The starting design is a 63-residue minibinder that rests its first helix and first strand against the target, a DUF2829 domain-containing protein from the Rhizobium/Agrobacterium group.

Target sequence: MAERQKTFGEALEALMGGQCVRRAGWNGKGMFVYRHVFAPAAVPGIVLDGSAVSFASTFVLFTAQKVHQPGWNASQPDMHATDWEILSAVDILASQV

Starting design: STYEMTVEVPEAIFEIAGTFMERLRDMLLEELGDPDAVSSLTIVKNPAEDGNDTTTISLRVVN

The predicted pose of the binder on its target:
Amino acid sequence: MAERQKTFGEALEALMGGQCVRRAGWNGKGMFVYRHVFAPAAVPGIVLDGSAVSFASTFVLFTAQKVHQPGWNASQPDMHATDWEILSAVDILASQV
Amino acid sequence: STYEMTVEVPEAIFEIAGTFMERLRDMLLEELGDPDAVSSLTIVKNPAEDGNDTTTISLRVVN
Repeated sequence: MAERQKTFGEALEALMGGQCVRRAGWNGKGMFVYRHVFAPAAVPGIVLDGSAVSFASTFVLFTAQKVHQPGWNASQPDMHATDWEILSAVDILASQV
Repeated sequence: STYEMTVEVPEAIFEIAGTFMERLRDMLLEELGDPDAVSSLTIVKNPAEDGNDTTTISLRVVN
């Protein structure tokens, strides 16, 4: 069910569209990246009048240790890779067995 | 078929992880397309003496 052999550009488009991606070559079992979009919210200490603040979206790496790491950045090898895969929800769950 | 995912996260990232797990549940149910599928998303708080509480989030879908 995974769409395989994708370029970084294709993986990035998928991430922006709310899909999850991984590289076939990643050594950690069950790893993938997803995008998190923050809802605007009041932030005490930044806005005193209760106005909602917008936040930039972030990419999140889900690690082999089942840690959600916000702030994932593609490395140069990631950007040049052609082994990207776009994952369905079934693909994600199958990888967690 | 049973689809399961369980994670334990610090409180600081619970909103990010919890939102993702809800999204994953919704995406999975859509992909399965089975009106008889049964899903659960279980949240258990794990208090810690040092104040670094964690939360366990468990997704289970059976069709």

One end of the binder's helix lays Ile16 and Phe20 on target strands rich in aromatic residues. Farther along, Leu24, Leu28 and Glu31 meet the target's C-terminal helix around Ala89. The binder's strand adds Tyr3, Met5 and Val7. All structures, and all judgments of whether a mutation strengthens, weakens or maintains binding, are computed rather than measured. Each mutant is made from the best design so far, the incumbent, and compared with it.

What does Thr2Ile+Glu15Asp do? Predicted affinity increases, and the mutant becomes the incumbent. Binder position 2, on the strand, has no lasting contact with the target before or after. On the helix, the shorter Asp15 keeps the negative charge and just grazes target His36, where Glu15 has no stable partner. So faint a contact does not explain the gain.

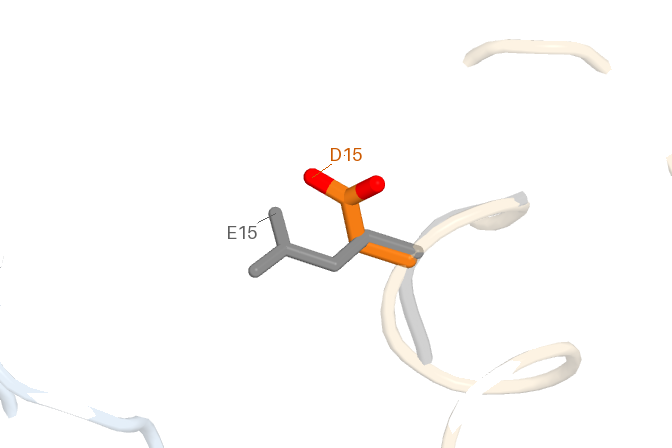
Glu15Asp is shown with the old side chain gray and the new one orange; target residues, blue in close-ups, are too distant to be drawn here. Throughout, dashed lines are the polar contacts of just the one model drawn; the description keeps to bonds found in a majority of the models.

How does Ile16Gln+Thr19Ser fare? It ranks far lower. Ile16 lies against target Tyr34, His36, Phe38 and Pro70; glutamine gives up Tyr34 and Phe38 while reaching Val60. Ser19 keeps only a trace of threonine's contact with target His36. Elsewhere, binder Phe20 picks up target His68, and binder Arg23 loses its hydrogen bond to the backbone of target Gly18. A polar amide probably suits the aromatic patch poorly, though either mutation could contribute.

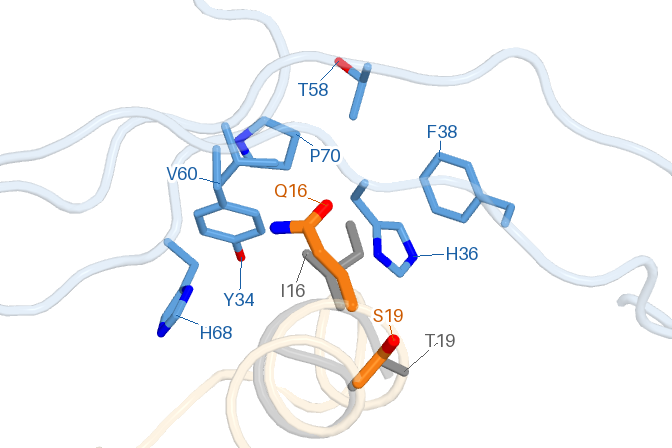
Ile16Gln+Thr19Ser is shown among target residues including Tyr34, His36, Phe38 and Val60.

What about Val7Met+Ile16Gln? This pair is expected to reduce affinity greatly. In the incumbent, Val7 on the strand leans on target Phe62, and Ile16 covers the aromatic patch. The mutant cannot be placed reliably on the target, so its contacts are unknown. Glutamine at 16 is again a suspect, but the longer methionine may also fit badly.

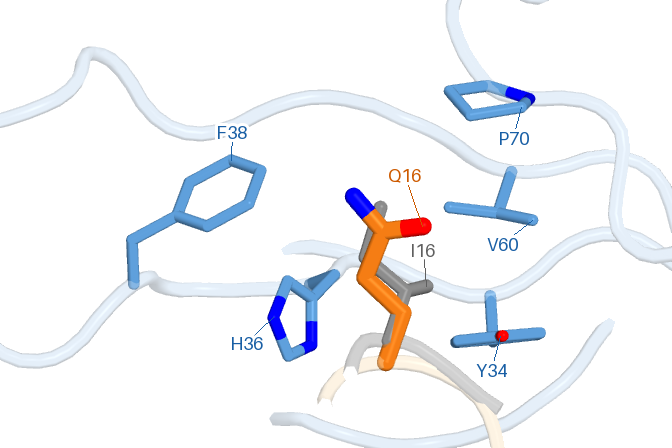
Ile16Gln appears with target Tyr34, His36, Phe38, Val60 and Pro70.

Where does Ile2Thr+Glu30Asp rank? Lower than the incumbent, so Ile2 stays. The mutant restores threonine on the strand and shortens an acidic side chain on the helix. Neither position engages the target consistently in either form, which leaves the decline unexplained by contacts.

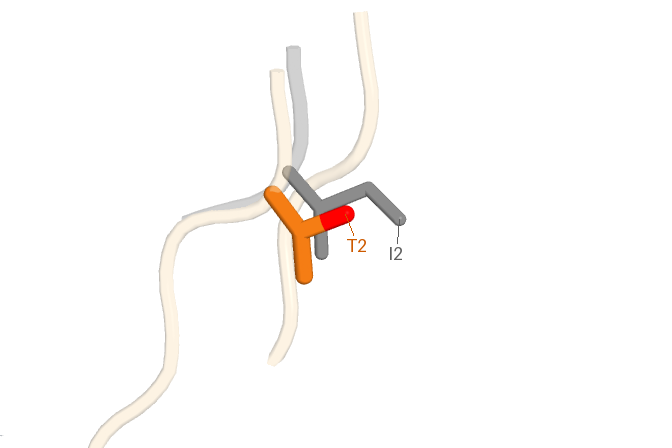
Ile2Thr is shown with no target residue near enough to draw.

What follows from Leu28Lys+Glu31Pro? Predicted affinity decreases sharply. Leu28 nestles against target Ala89, Val90 and Leu93. Glu31 lies against target Ser88 and Ala89 and hydrogen-bonds to the backbone of Ala89 and Val90. No trustworthy arrangement emerges for the mutant. Plausibly, lysine brings charge to a greasy surface, while proline removes the hydrogen bonds and strains the binder's helix.

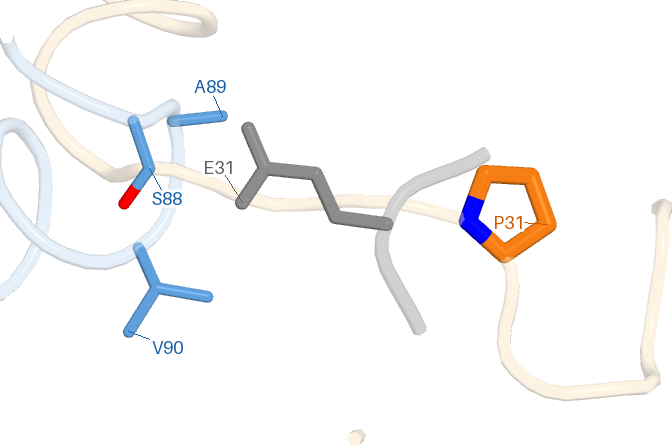
Glu31Pro is overlaid on the incumbent's pose beside target Ser88, Ala89 and Val90.

How does Ile13His+Leu24Gly compare? It is far inferior by the score. The incumbent's Ile13 touches target His68 and Pro70, and its Leu24 sits against target Ala89, Ile92 and Leu93. How the mutant docks is uncertain. Glycine removes a nonpolar side chain and tends to loosen helices, a likely cost that cannot be separated from the effect of histidine.

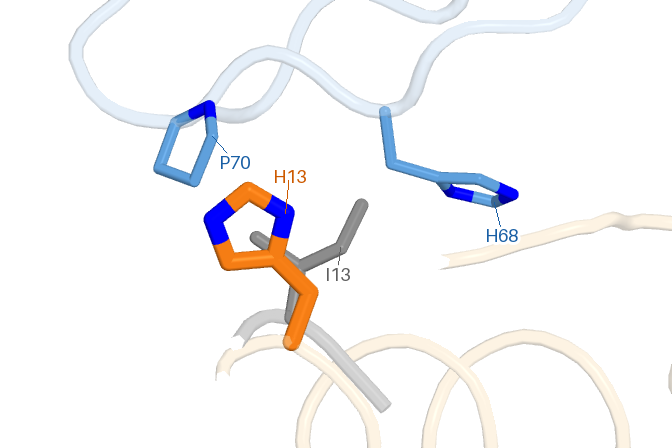
Ile13His is overlaid on the incumbent's pose near target His68 and Pro70.

What happens with Thr19Ser+Met27Arg? Predicted affinity is essentially unchanged, and the incumbent stays. Ser19 again only brushes target His36. Met27 skims target Gly18 and Ala89, whereas Arg27 settles against Ala89. Binder Arg23 loses its hydrogen bonds to the backbone of target Gly18 and Arg35. Unless Arg27 compensates, those bonds and the Thr19 contact seem dispensable, which points toward Ile16Gln as the main liability in Ile16Gln+Thr19Ser.

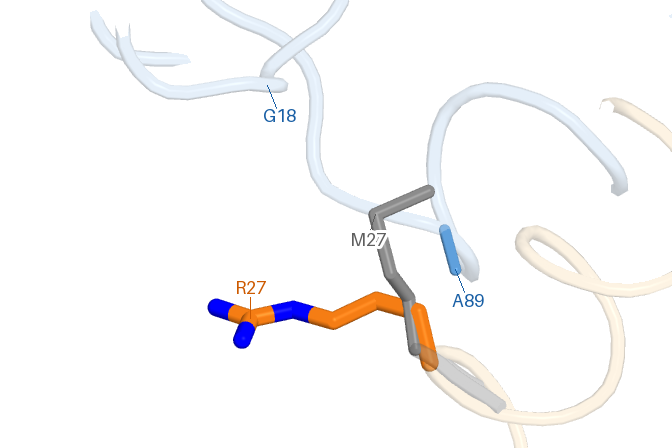
Met27Arg is shown beside target Gly18 and Ala89.

What is the effect of Ile13Ser+Gly18Lys? The pair is expected to enhance affinity, and both mutations join the incumbent. The small Ser13 lets go of target Pro70 and only grazes His68, while binder Phe20 gains contact with that histidine. Binder position 18 has no lasting target contact as glycine or lysine. Lysine favors helices much more than glycine does, so it may steady the binding helix, but neither mutation can be credited alone.

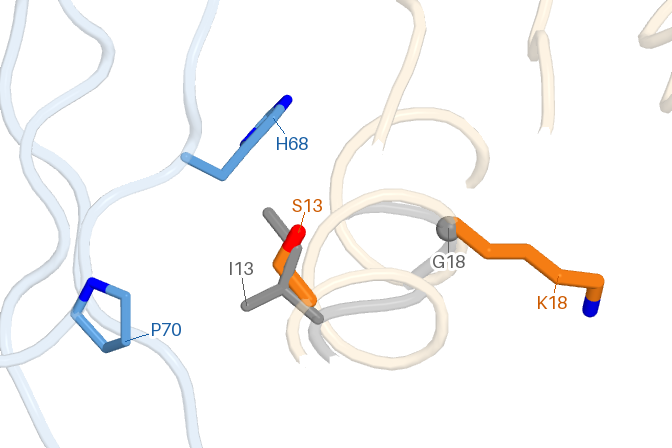
Ile13Ser+Gly18Lys appears with target His68 and Pro70.

How does Tyr3His+Phe20Arg turn out? It ranks far below the new incumbent. Tyr3 on the strand covers target Val90 and Leu93, and Phe20 sits amid target Cys20, Phe32, Tyr34 and His68. The mutant has no dependable placement. Histidine offers less nonpolar surface than tyrosine, and charged arginine is probably a poor substitute for a phenyl ring in the middle of the interface.

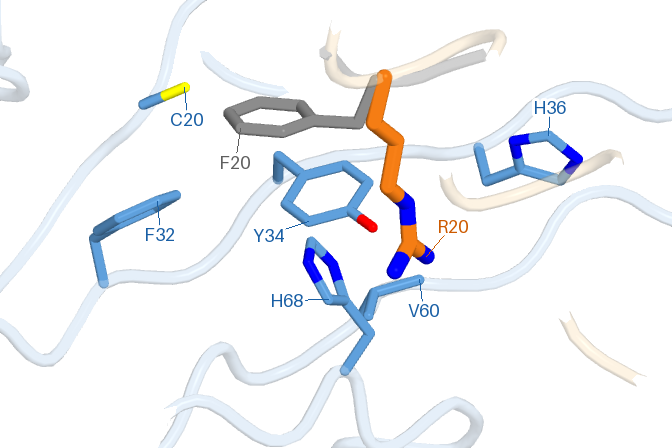
Phe20Arg is overlaid on the incumbent's pose among target residues including Cys20, Phe32, Tyr34 and His68.

And Ser13His+Leu24Trp? A large decrease in affinity is predicted. His13 makes only glancing contact with target His68, as serine does, and with Pro70. Trp24 keeps leucine's target partners, Ala89, Ile92 and Leu93, and adds a hydrogen bond to the Ala89 backbone. However, binder Tyr3 loses target Val90, and binder Leu28 loses both Val90 and Leu93. The bulky indole may wedge its neighbors away, costing more than a new hydrogen bond repays.

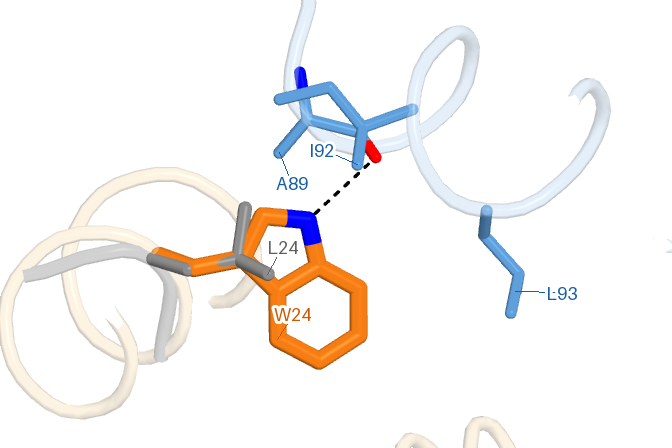
Leu24Trp is shown with target Ala89, Ile92 and Leu93.

Where does Phe20Ile+Leu28Val land? By the score it is markedly inferior. The mutations replace the ring beside target Phe32 and Tyr34 and shorten the side chain facing target Val90 and Leu93; the new contacts cannot be assigned with confidence. Both replacements are nonpolar, so greasiness alone appears insufficient. Their shorter reach and their branching next to the backbone, which suits helices less well, may both matter.

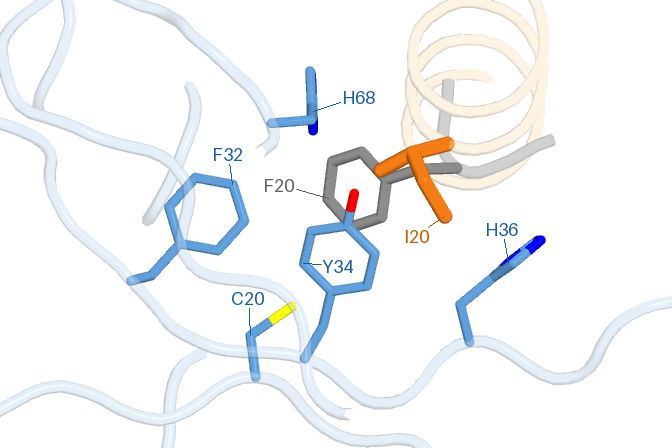
Phe20Ile appears with target Cys20, Phe32, Tyr34, His36 and His68.

What comes of Ile16Leu+Leu28Lys? Predicted affinity falls steeply. Leucine changes the shape presented to target Tyr34 and Phe38, and lysine again puts a charge where Leu28 meets the target's nonpolar helix. The modelled complex is too uncertain to read. Since Leu28Lys could account for the loss, this mutant says little about leucine at 16.

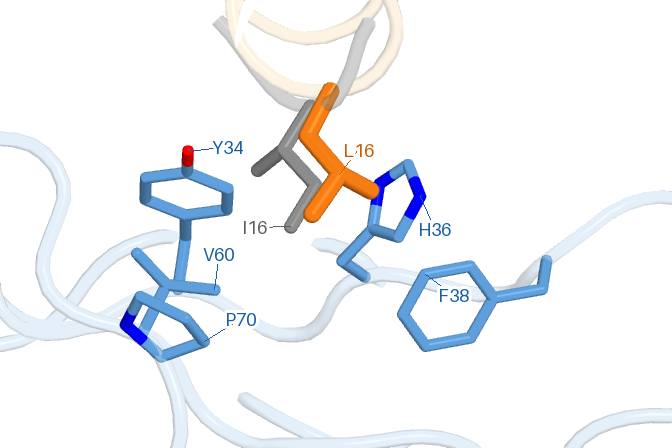
Ile16Leu is overlaid on the incumbent's pose with target Tyr34, His36, Phe38, Val60 and Pro70.

How does Glu4Asn+Phe20Glu perform? It ranks much lower. Glu4 on the strand only skims target Leu93 and Gln96, whereas Phe20 is surrounded by target side chains. The mutant finds no convincing position. A carboxylate, which needs water or polar partners, seems the likelier problem beside target Cys20 and Phe32, though the two mutations are not separated.

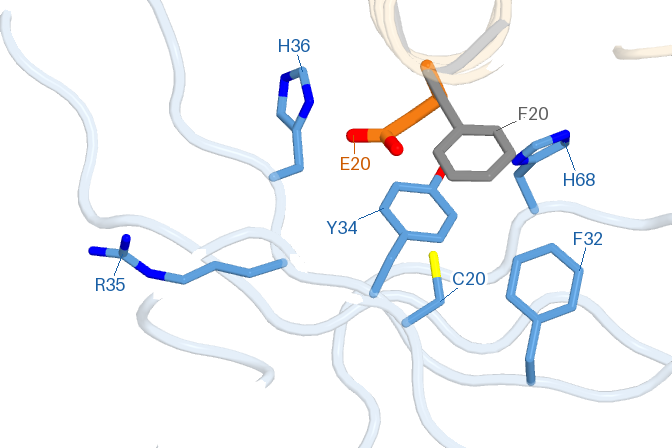
Phe20Glu is overlaid on the incumbent's pose among target residues including Cys20, Phe32, Tyr34 and His68.

What does Ile16Thr+Phe20Ala bring? It is expected to reduce affinity severely. These binder positions lie one helical turn apart and share target Tyr34 as a partner. The mutant's contacts are unresolved, but shrinking both side chains presumably strips away much of the nonpolar surface that covers the target's strands.

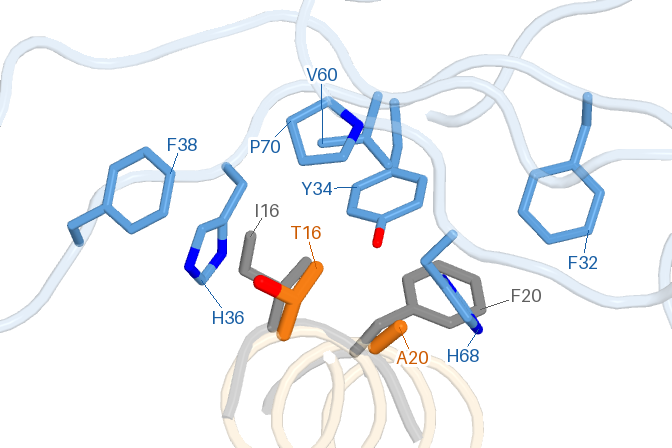
Ile16Thr+Phe20Ala is shown with target residues including Phe32, Tyr34, His36 and Phe38.

What about Glu4Ile+Glu31Leu? The mutant is far inferior by the score. Two acidic residues become nonpolar, one at the fringe near target Gln96 and the other at the start of the target's helix, and no reliable complex results. Leucine's side chain cannot accept hydrogen bonds from the backbone of target Ala89 and Val90 as Glu31 does, which may underlie the loss.

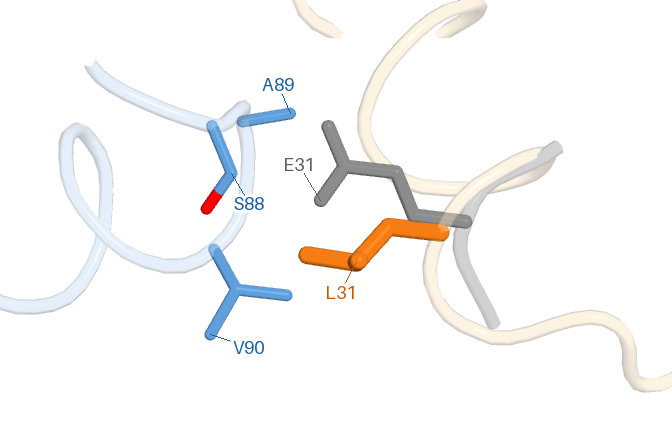
Glu31Leu is overlaid on the incumbent's pose beside target Ser88, Ala89 and Val90.

How does Thr19Leu+Glu31Ala fare? Predicted affinity decreases greatly. Leu19 preserves threonine's contact with target His36, but Ala31 retains none of glutamate's interactions with target Ser88, Ala89 and Val90. Binder Arg23 also loses its bond to target Gly18, as it does without apparent penalty in Thr19Ser+Met27Arg. Losing Glu31 is therefore the likeliest cause, although an effect of Leu19 cannot be excluded.

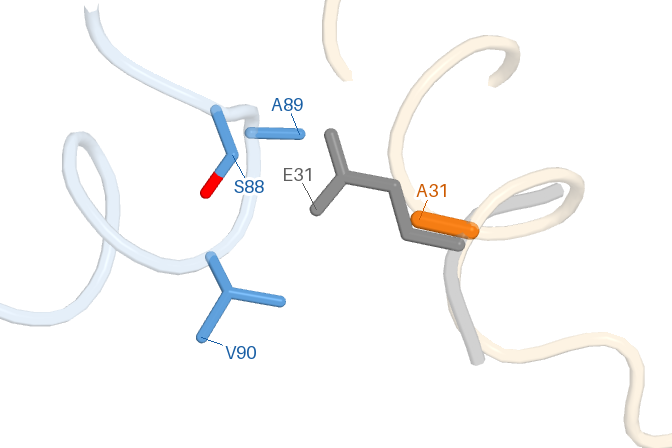
Glu31Ala appears with target Ser88, Ala89 and Val90.

Where does Ile16Glu+Leu24Phe rank? Far lower than the incumbent. Glutamate puts a charge where Ile16 meets target Tyr34 and Phe38, and phenylalanine adds bulk where Leu24 fits against target Ala89, Ile92 and Leu93. With the mutant's placement in doubt, either mismatch is a plausible cause.

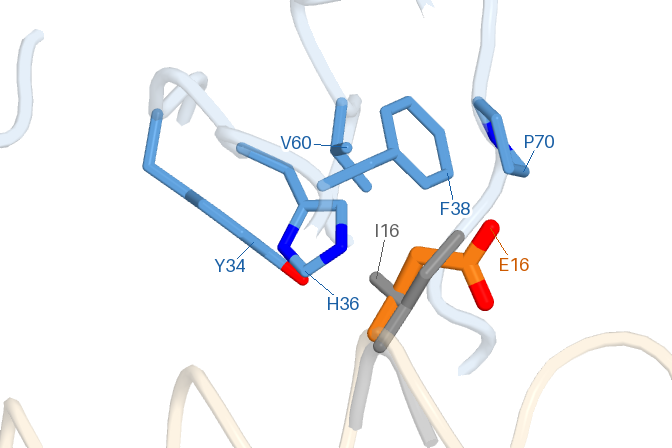
Ile16Glu is shown with target Tyr34, His36, Phe38, Val60 and Pro70.

The best design overall carries Thr2Ile+Ile13Ser+Glu15Asp+Gly18Lys. It ranks far higher than the starting design, and its interface is predicted with confidence.

Final design: SIYEMTVEVPEASFDIAKTFMERLRDMLLEELGDPDAVSSLTIVKNPAEDGNDTTTISLRVVN

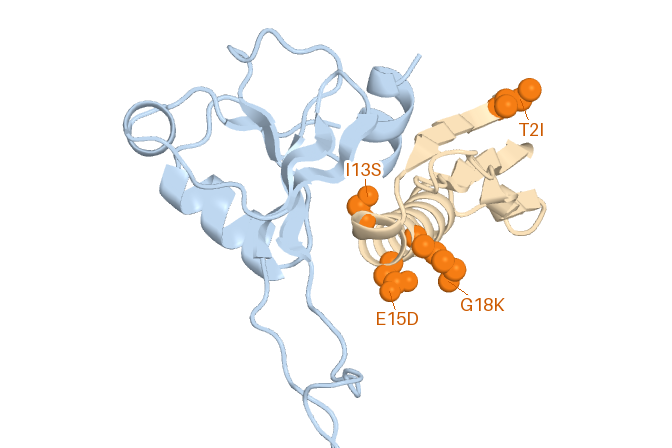
The whole final complex is shown with the target pale blue, the binder pale orange and the side chains that differ from the start as orange spheres.

For this target, the predictions favor a binder helix with closely fitted nonpolar side chains: Ile16 and the ring of Phe20 on the target's aromatic strands, and Leu24 and Leu28 on its C-terminal helix. They also favor a hydrogen-bond acceptor at binder position 31, where glutamate appears to cap the exposed backbone at the start of that helix. Binder Tyr3, Met5 and Val7 extend the nonpolar face over target Val90, Leu93 and Phe62, while binder Thr19 and the hydrogen bonds of Arg23 seem more negotiable.

Because the mutations come in pairs, each position's preference is an inference. The predictions argue against polar or smaller residues at binder positions 16, 20 and 28, glycine or large rings at 24, and nonpolar replacements for Glu31. The predicted gains come from changes at the edge of the interface or away from it, with these central side chains left intact.